# A nanobody against S-adenosylmethionine decarboxylase proenzyme

A glutamate on a helix of the target lay in the middle of the binding site, ringed by side chains from all three of the nanobody's complementarity-determining regions (CDRs). The target was S-adenosylmethionine decarboxylase proenzyme from Weeksellaceae. Every structure here was computed, and every verdict on binding is a prediction from those models rather than a measurement.

Target sequence: MNPLSSKGLHILLTLETESEDLLLDSKGFLMFTEEILKTREVEIVGVTNHIFENNSFTSAVILKESHLCIHTWPEFKQLTFDVFLCNYTQDNTEKVEQIADEVVQYFKANTIQKHKIYR

Starting nanobody: EVQLVESGGGLVQPGRSLTLSCAASGFTVEDYVMGWYRQAPGKQRELVAAIGKHFLVYIDSVRGRFTISRDNAKNSIYLQMNSLRPEDTALYYCARKDYTVGLITSTEYWGQGTQVTVSS

Predicted structure:
Amino acid sequence: MNPLSSKGLHILLTLETESEDLLLDSKGFLMFTEEILKTREVEIVGVTNHIFENNSFTSAVILKESHLCIHTWPEFKQLTFDVFLCNYTQDNTEKVEQIADEVVQYFKANTIQKHKIYR
Amino acid sequence: EVQLVESGGGLVQPGRSLTLSCAASGFTVEDYVMGWYRQAPGKQRELVAAIGKHFLVYIDSVRGRFTISRDNAKNSIYLQMNSLRPEDTALYYCARKDYTVGLITSTEYWGQGTQVTVSS
């Protein structure tokens, strides 16, 4: 195999939200994630999810072409999120941006920090 | 017993609108992620739109033209289809999506479908 590039867009977000119930609902987030990925033909190949004592959660979603991760902080009404798709077979830059935008909309969030890194 | 009954399909000219309905029984639609799928001749069934408790999702080709909605009192979901195009021609299915926490795949329970044909 001689791929064109393993580099891709990695978006990292720190978000704040008043929708506190969403920060405690890992199942809801994972169902939402499956749907936004399915509409963009991004294949999930694995999921790990952990719920903490205060009902916050962290999830790692393994994708055919990389990953996305979330960690919620209900005590601060915040979450961190990142999504990375490599450009191995096609340019996934727009998909990464769209997925990040969907997550901001899902949480009805204000963006505190956003970093875009090509790696 | 889970049942999904689609209605509202038909033959329409390009640019016109249709509303599809899906009446559900045997479960409460608000408790599930529900979706509309379509299958054009010779193609695989594809997701068109989905509605969950806190989200709406659309494929790019219908975004801005189609609207999925839920009426909990009637235990039904709808697909408002505006600005229809010939490529929207397909058999449209209502689906309940069943998720298991910790698994990556949903399974679907399907209705029988309603035909939408967009032709001059």

Residues are numbered sequentially along each chain, not by an antibody scheme. The glutamate was target E35, and its helix also presented M31, F32, E34, K38 and T39. Nearby, target I44 and V47 met CDR3. Each round made a mutation in the incumbent, the best design so far, and compared the two.

## CDR3 at the central glutamate, CDR2 at the rim

Round 1 tested K97A in CDR3. Binder K97 lay against target E35 and formed a salt bridge with it, although it also sat near the like charge of target K38. Predicted affinity fell. The variant could not be placed reliably on the target, and the salt bridge was probably worth more than any relief from repulsion.

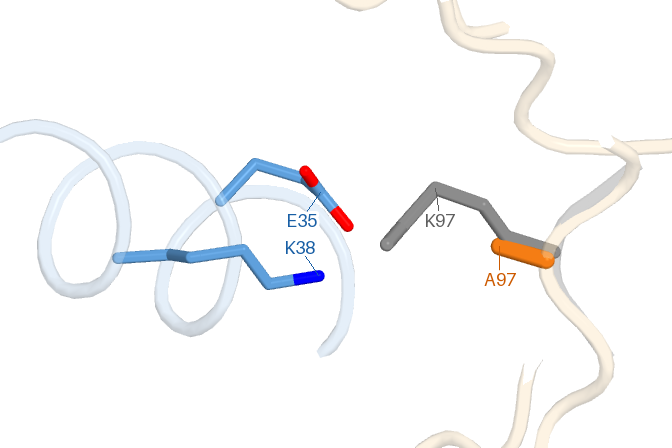
K97A beside target E35 and K38, with the old side chain gray, the new one orange and target residues blue. Each close-up shows one of several predicted models, with close polar atoms joined by dashes; the text counts only contacts that most of the models share.

Round 2 made H54Y in CDR2, where the histidine rested against target L22. The variant was a far poorer predicted binder. With no dependable model of the complex, one can only infer that the longer ring lacked room.

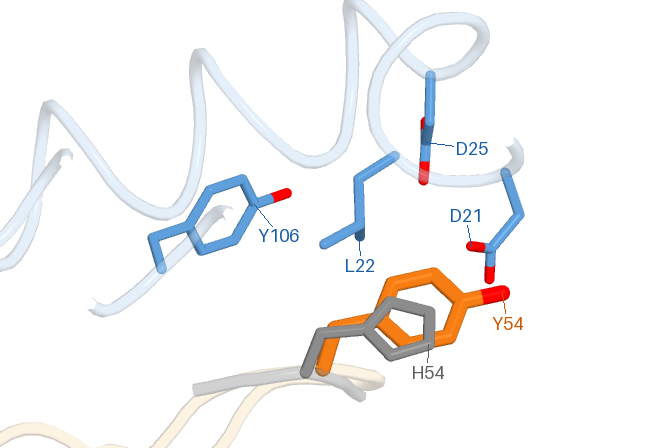
H54Y with target D21, L22, D25 and Y106.

## The CDR3 loop beside the helix

In round 3, L103G removed a CDR3 side chain that made no consistent contact with the target. Predicted affinity rose sharply, and this design replaced the starting nanobody as the incumbent. G103 only grazed target K27, L30, M31 and E34, but binder T105 gained backbone and side-chain hydrogen bonds to target E34. Binder V33 lost its packing against target E35, as did binder Y99 against target E34. The benefit was probably indirect: glycine takes little space and allows unusual backbone angles, which may have let the loop settle against the helix.

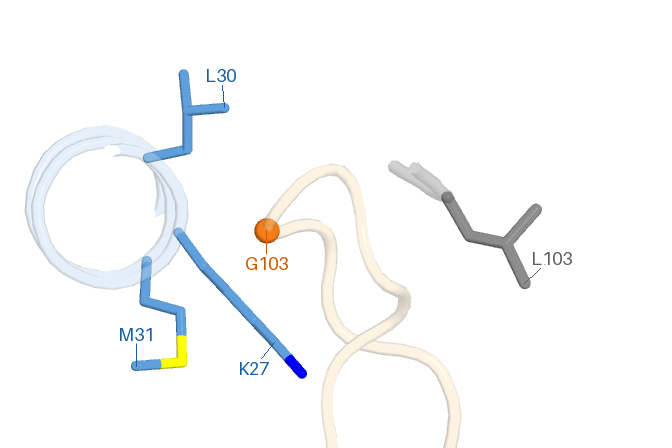
L103G near target K27, L30 and M31, with the old binder laid onto the new pose.

Round 4 introduced Y99Q in the same loop. The tyrosine covered target M31 and hydrogen-bonded to target E35. The variant came out far behind in the prediction, and its placement was uncertain. Glutamine can form hydrogen bonds, but it presumably lacked the reach and flat surface needed to serve both partners.

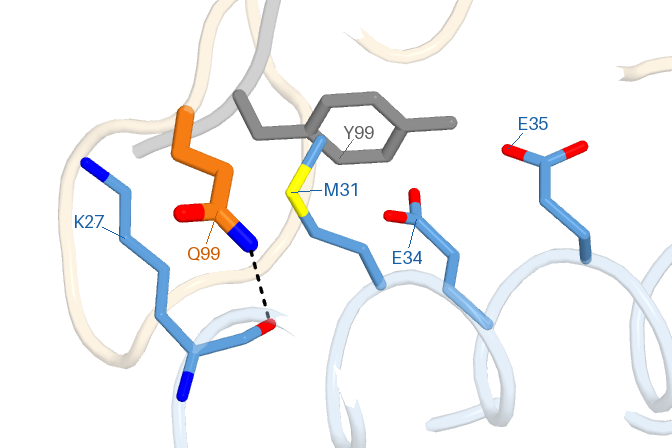
Y99Q with target K27, M31, E34 and E35.

## CDR2 along the helix

Round 5, F55Y, added a hydroxyl to a CDR2 ring nestled among target M31, F32, E35 and Y106. The mutation was predicted to be severely damaging. No trustworthy complex emerged, but a snug, largely nonpolar pocket would plausibly have neither room nor a hydrogen-bond partner for the hydroxyl.

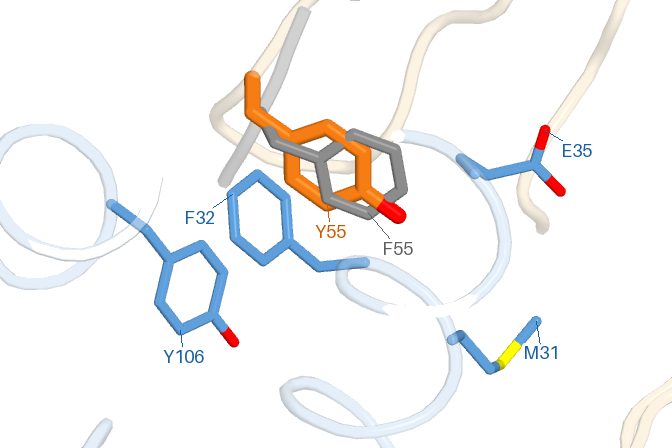
F55Y among target M31, F32, E35 and Y106.

Round 6 shortened binder I59, which leaned on target T39, through I59V. Predicted affinity was about unchanged, and the incumbent kept its isoleucine. Valine only brushed T39, suggesting that close packing there contributed little.

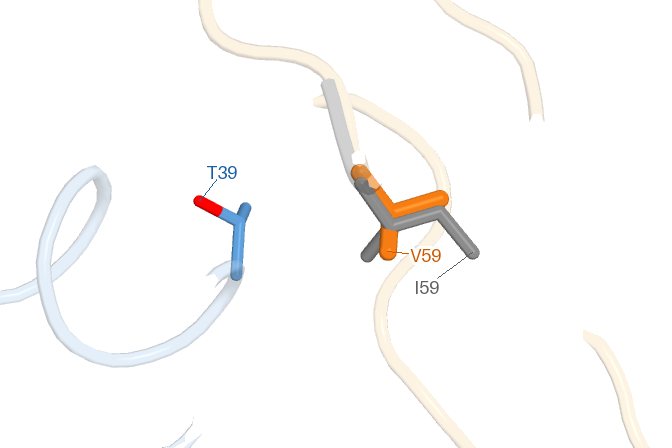
I59V beside target T39.

## CDR3 and the surface around target E34

Round 7 tried G103A, adding a methyl group where the binder's glycine skimmed target K27, L30, M31 and E34. The variant was expected to be a much weaker binder. The nanobody shifted, and alanine found no lasting contact. Target E34 lost its backbone hydrogen bond from binder T105 and its packing with binder I104. A salt bridge from binder R63 to target E102 also disappeared, while one formed from binder E108 to target K38. Even a methyl group seemed enough to upset the arrangement that glycine allowed.

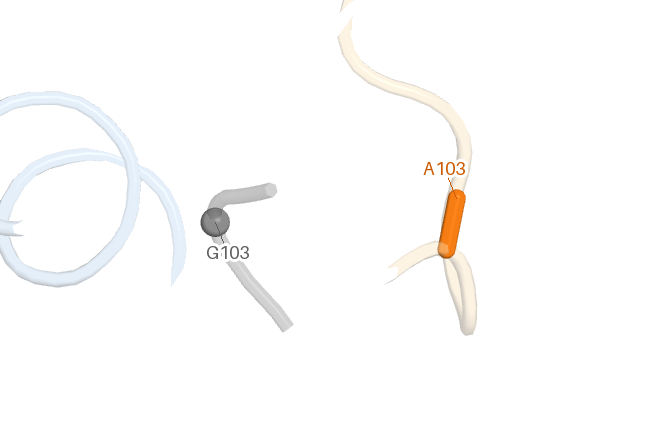
G103A, with the old binder laid onto the new pose.

In round 8, T100W put a large ring in place of a CDR3 threonine that lightly touched target K27. Predicted affinity fell steeply. Tryptophan made no stable contact, binder T105 lost its hydrogen bonds to target E34, and binder R63 parted from target E102. New contacts from binder V33, S106 and E108, to target E35, E34 and K38 respectively, did not compensate. The bulk probably rearranged the loop without adding useful surface.

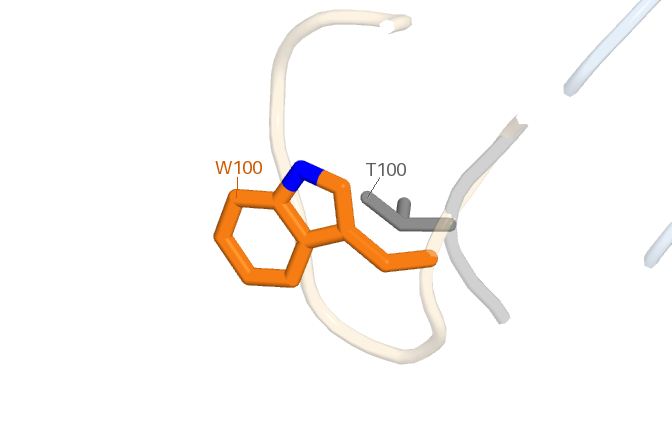
T100W in the binder's CDR3.

Round 9 exchanged isomers with I104L. Binder I104 lay against target E34, I44 and V47. The variant came out far behind in the prediction. Leucine kept I44 and V47 but left E34, and although binder Y99 now touched that glutamate, binder T105 no longer hydrogen-bonded to it. Isoleucine branches next to the backbone, and that shape may have held the neighboring threonine in position.

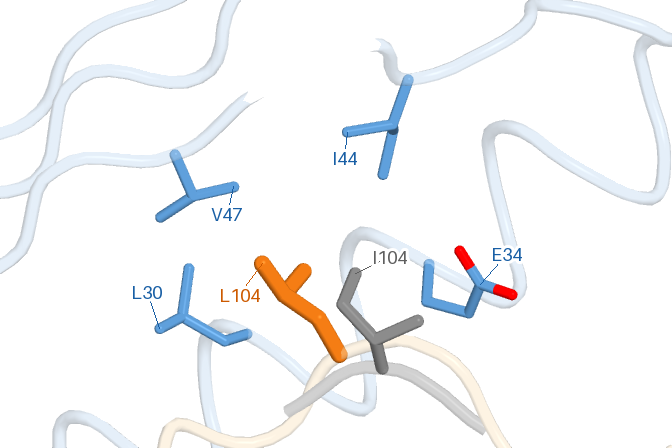
I104L with target L30, E34, I44 and V47.

Round 10 made T105R. The binder's threonine bonded to target E34 through its backbone and to target E34 and K38 through its hydroxyl. The result was a much poorer predicted binder, with no well-defined position on the target. Arginine probably could not reproduce the short-range bonds of the hydroxyl, and it would have brought a positive charge toward K38.

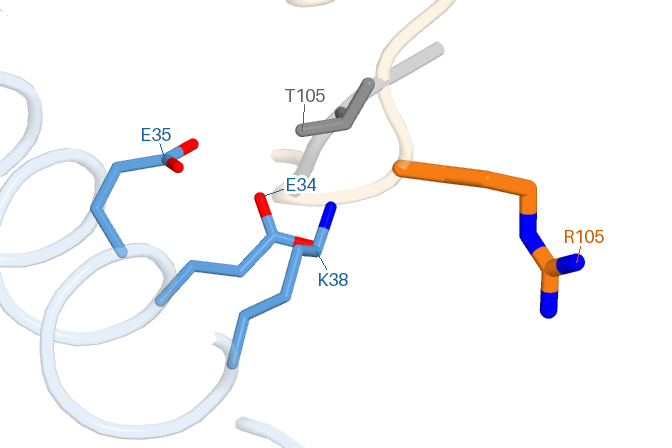
T105R near target E34, E35 and K38, with the variant laid onto the earlier design's pose.

## CDR2 near target L22 and Y106

Round 11 replaced the binder histidine that touched target L22, this time with H54N. The mutation was predicted to be tolerated, with no clear gain, and was not carried forward. Asparagine preserved the L22 contact. Together with H54Y, this suggested that the position needed a compact side chain more than an aromatic one.

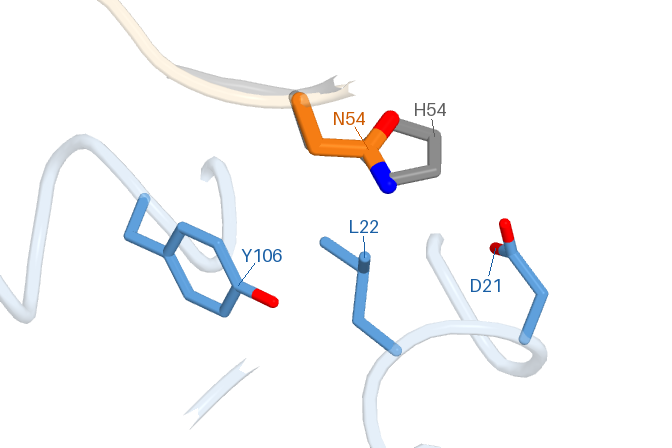
H54N with target D21, L22 and Y106.

Round 12 tested F55R at the binder ring enclosed by target M31, F32, E35 and Y106. Predicted affinity dropped greatly, and the models gave no reliable complex. Although arginine could in principle pair with E35, burying its charge was probably costly. Like tyrosine, it was longer and more polar than phenylalanine.

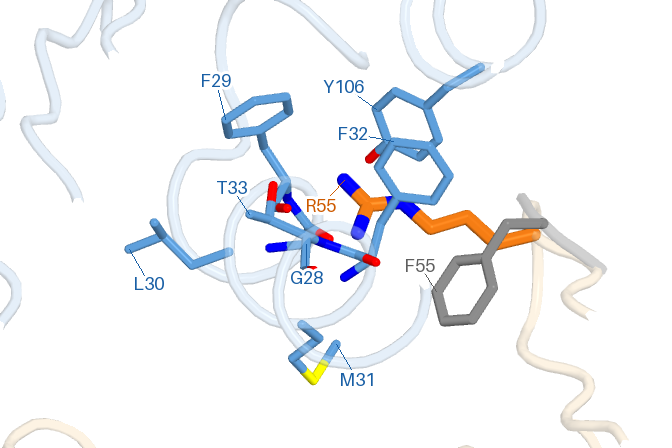
F55R near target G28, M31, F32 and Y106, with the variant laid onto the earlier design's pose.

## CDR3 from target L30 to K38

Round 13 made G103I, placing a branched side chain where the binder had only glancing contact with target K27, L30, M31 and E34. This was predicted to be highly damaging. Isoleucine did not engage the target steadily, and target E34 lost both the packing of binder I104 and the hydrogen bonds of binder T105. Binder V33, Y99 and V101 gained contacts with target E35, E34 and K27 respectively. Leucine, alanine and isoleucine at 103 all lacked the T105 backbone bond, which suggested that it depended on glycine.

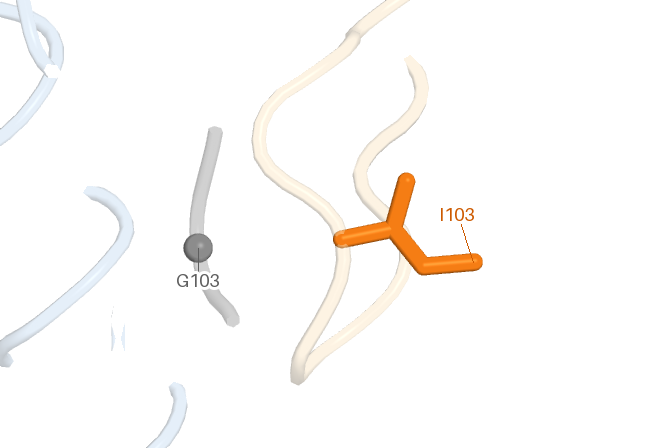
G103I, with the old binder laid onto the new pose.

In round 14, T105S removed a methyl group from the binder threonine that hydrogen-bonded to target E34 and K38. The variant was expected to be a weaker binder, though the loss was smaller than with arginine. Serine kept the bonds to E34 but not the one to K38. Binder I104 also slipped off target E34, while binder V33 gained contact with target E35. The methyl group may have oriented the hydroxyl and steadied the loop.

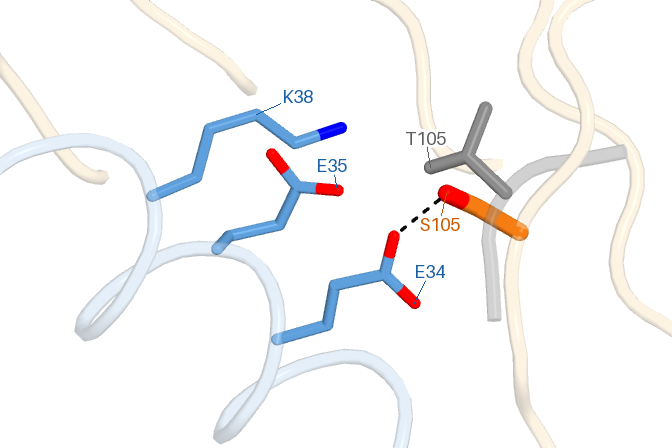
T105S with target E34, E35 and K38.

## The valines facing the helix

Round 15 introduced V57H in CDR2, where the valine fitted against target E35, I36 and T39. The design fell far behind in the prediction. No convincing bound arrangement was found, perhaps because a larger, polar ring could not lie so close to the helix.

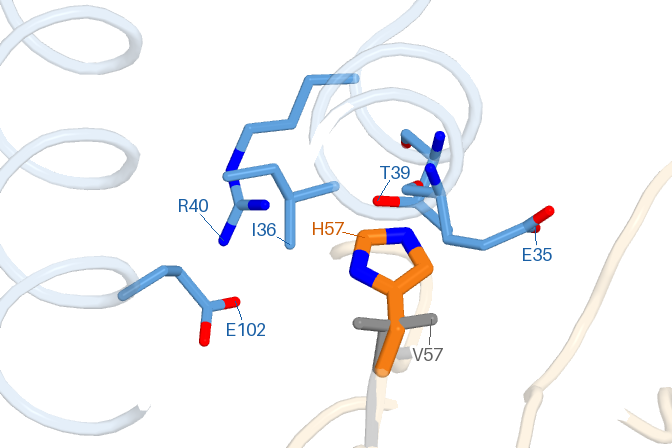
V57H near target E35, I36, T39, R40 and E102, with the variant laid onto the earlier design's pose.

Round 16, V33A, trimmed a CDR1 valine that touched target M31. Predicted affinity fell by a wide margin, and the complex could not be modeled with confidence. That modest contact hardly explained so large an effect, so the valine may also have supported the neighboring loops.

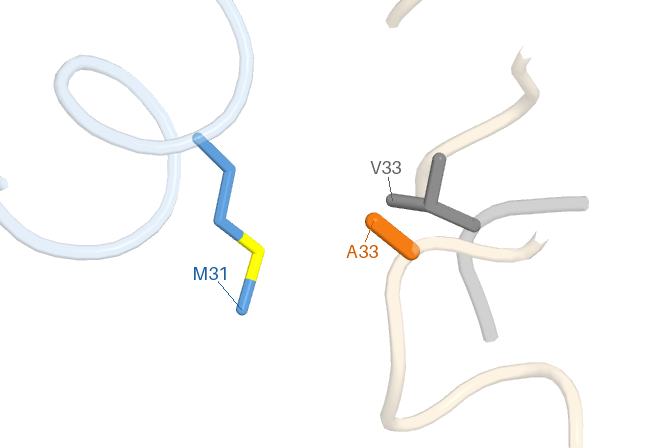
V33A beside target M31.

## The CDR3 tip and the target strand

Round 17 made G102D at a binder glycine that just reached target L30 and V47. The mutation was predicted to be advantageous, and the variant became the incumbent. Aspartate rested against V47, and binder Y99 gained a backbone hydrogen bond to target K27. No salt bridge to the aspartate appeared, so added packing or a better-ordered loop was a likelier cause than charge pairing.

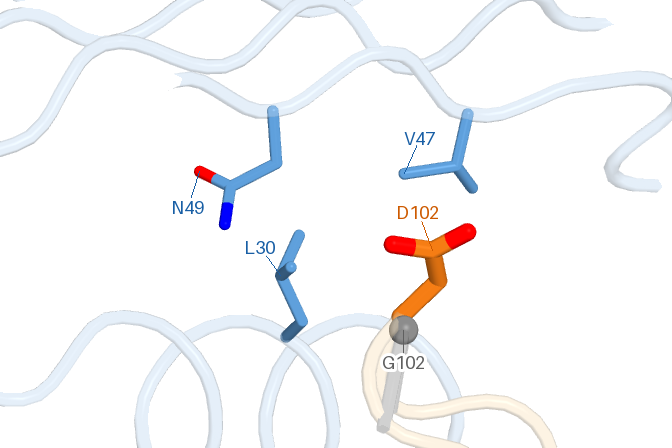
G102D with target L30, V47 and N49.

## The whole interface

The best design carried L103G and G102D. It was a far better predicted binder than the starting nanobody, and its interface was modeled with confidence.

Final nanobody: EVQLVESGGGLVQPGRSLTLSCAASGFTVEDYVMGWYRQAPGKQRELVAAIGKHFLVYIDSVRGRFTISRDNAKNSIYLQMNSLRPEDTALYYCARKDYTVDGITSTEYWGQGTQVTVSS

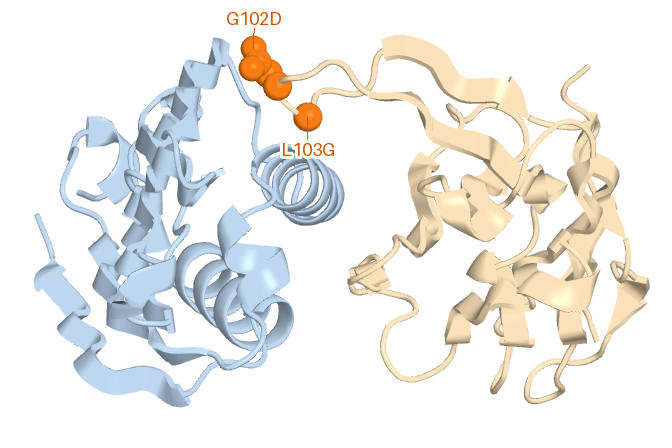
The final complex, with the target pale blue, the binder pale orange and the side chains that differ from the start shown as orange spheres.

The predictions favored a binder that satisfied the helix's adjacent glutamates. Target E35 was best served by a lysine at binder 97 and a tyrosine at 99, and target E34 by a threonine at 105, which also reached target K38. Around these polar contacts, they favored closely fitted nonpolar side chains on the binder: phenylalanine at 55 among target M31, F32 and Y106, valines at 33 and 57 against the helix, and isoleucine at 104 against target I44 and V47. At the CDR3 tip they preferred aspartate at 102 and glycine at 103, the latter apparently for the loop shape it allowed.

The rim was more forgiving, accepting asparagine at binder 54 and valine at 59. The predictions argued against a side chain at 103, large rings at 54 and 100, larger polar groups at 55, 57 and 105, and shorter side chains at 33, 97 and 99. Even conservative swaps at 104 and 105 lowered predicted affinity, so the favored side chains there matched the target in shape as well as chemistry.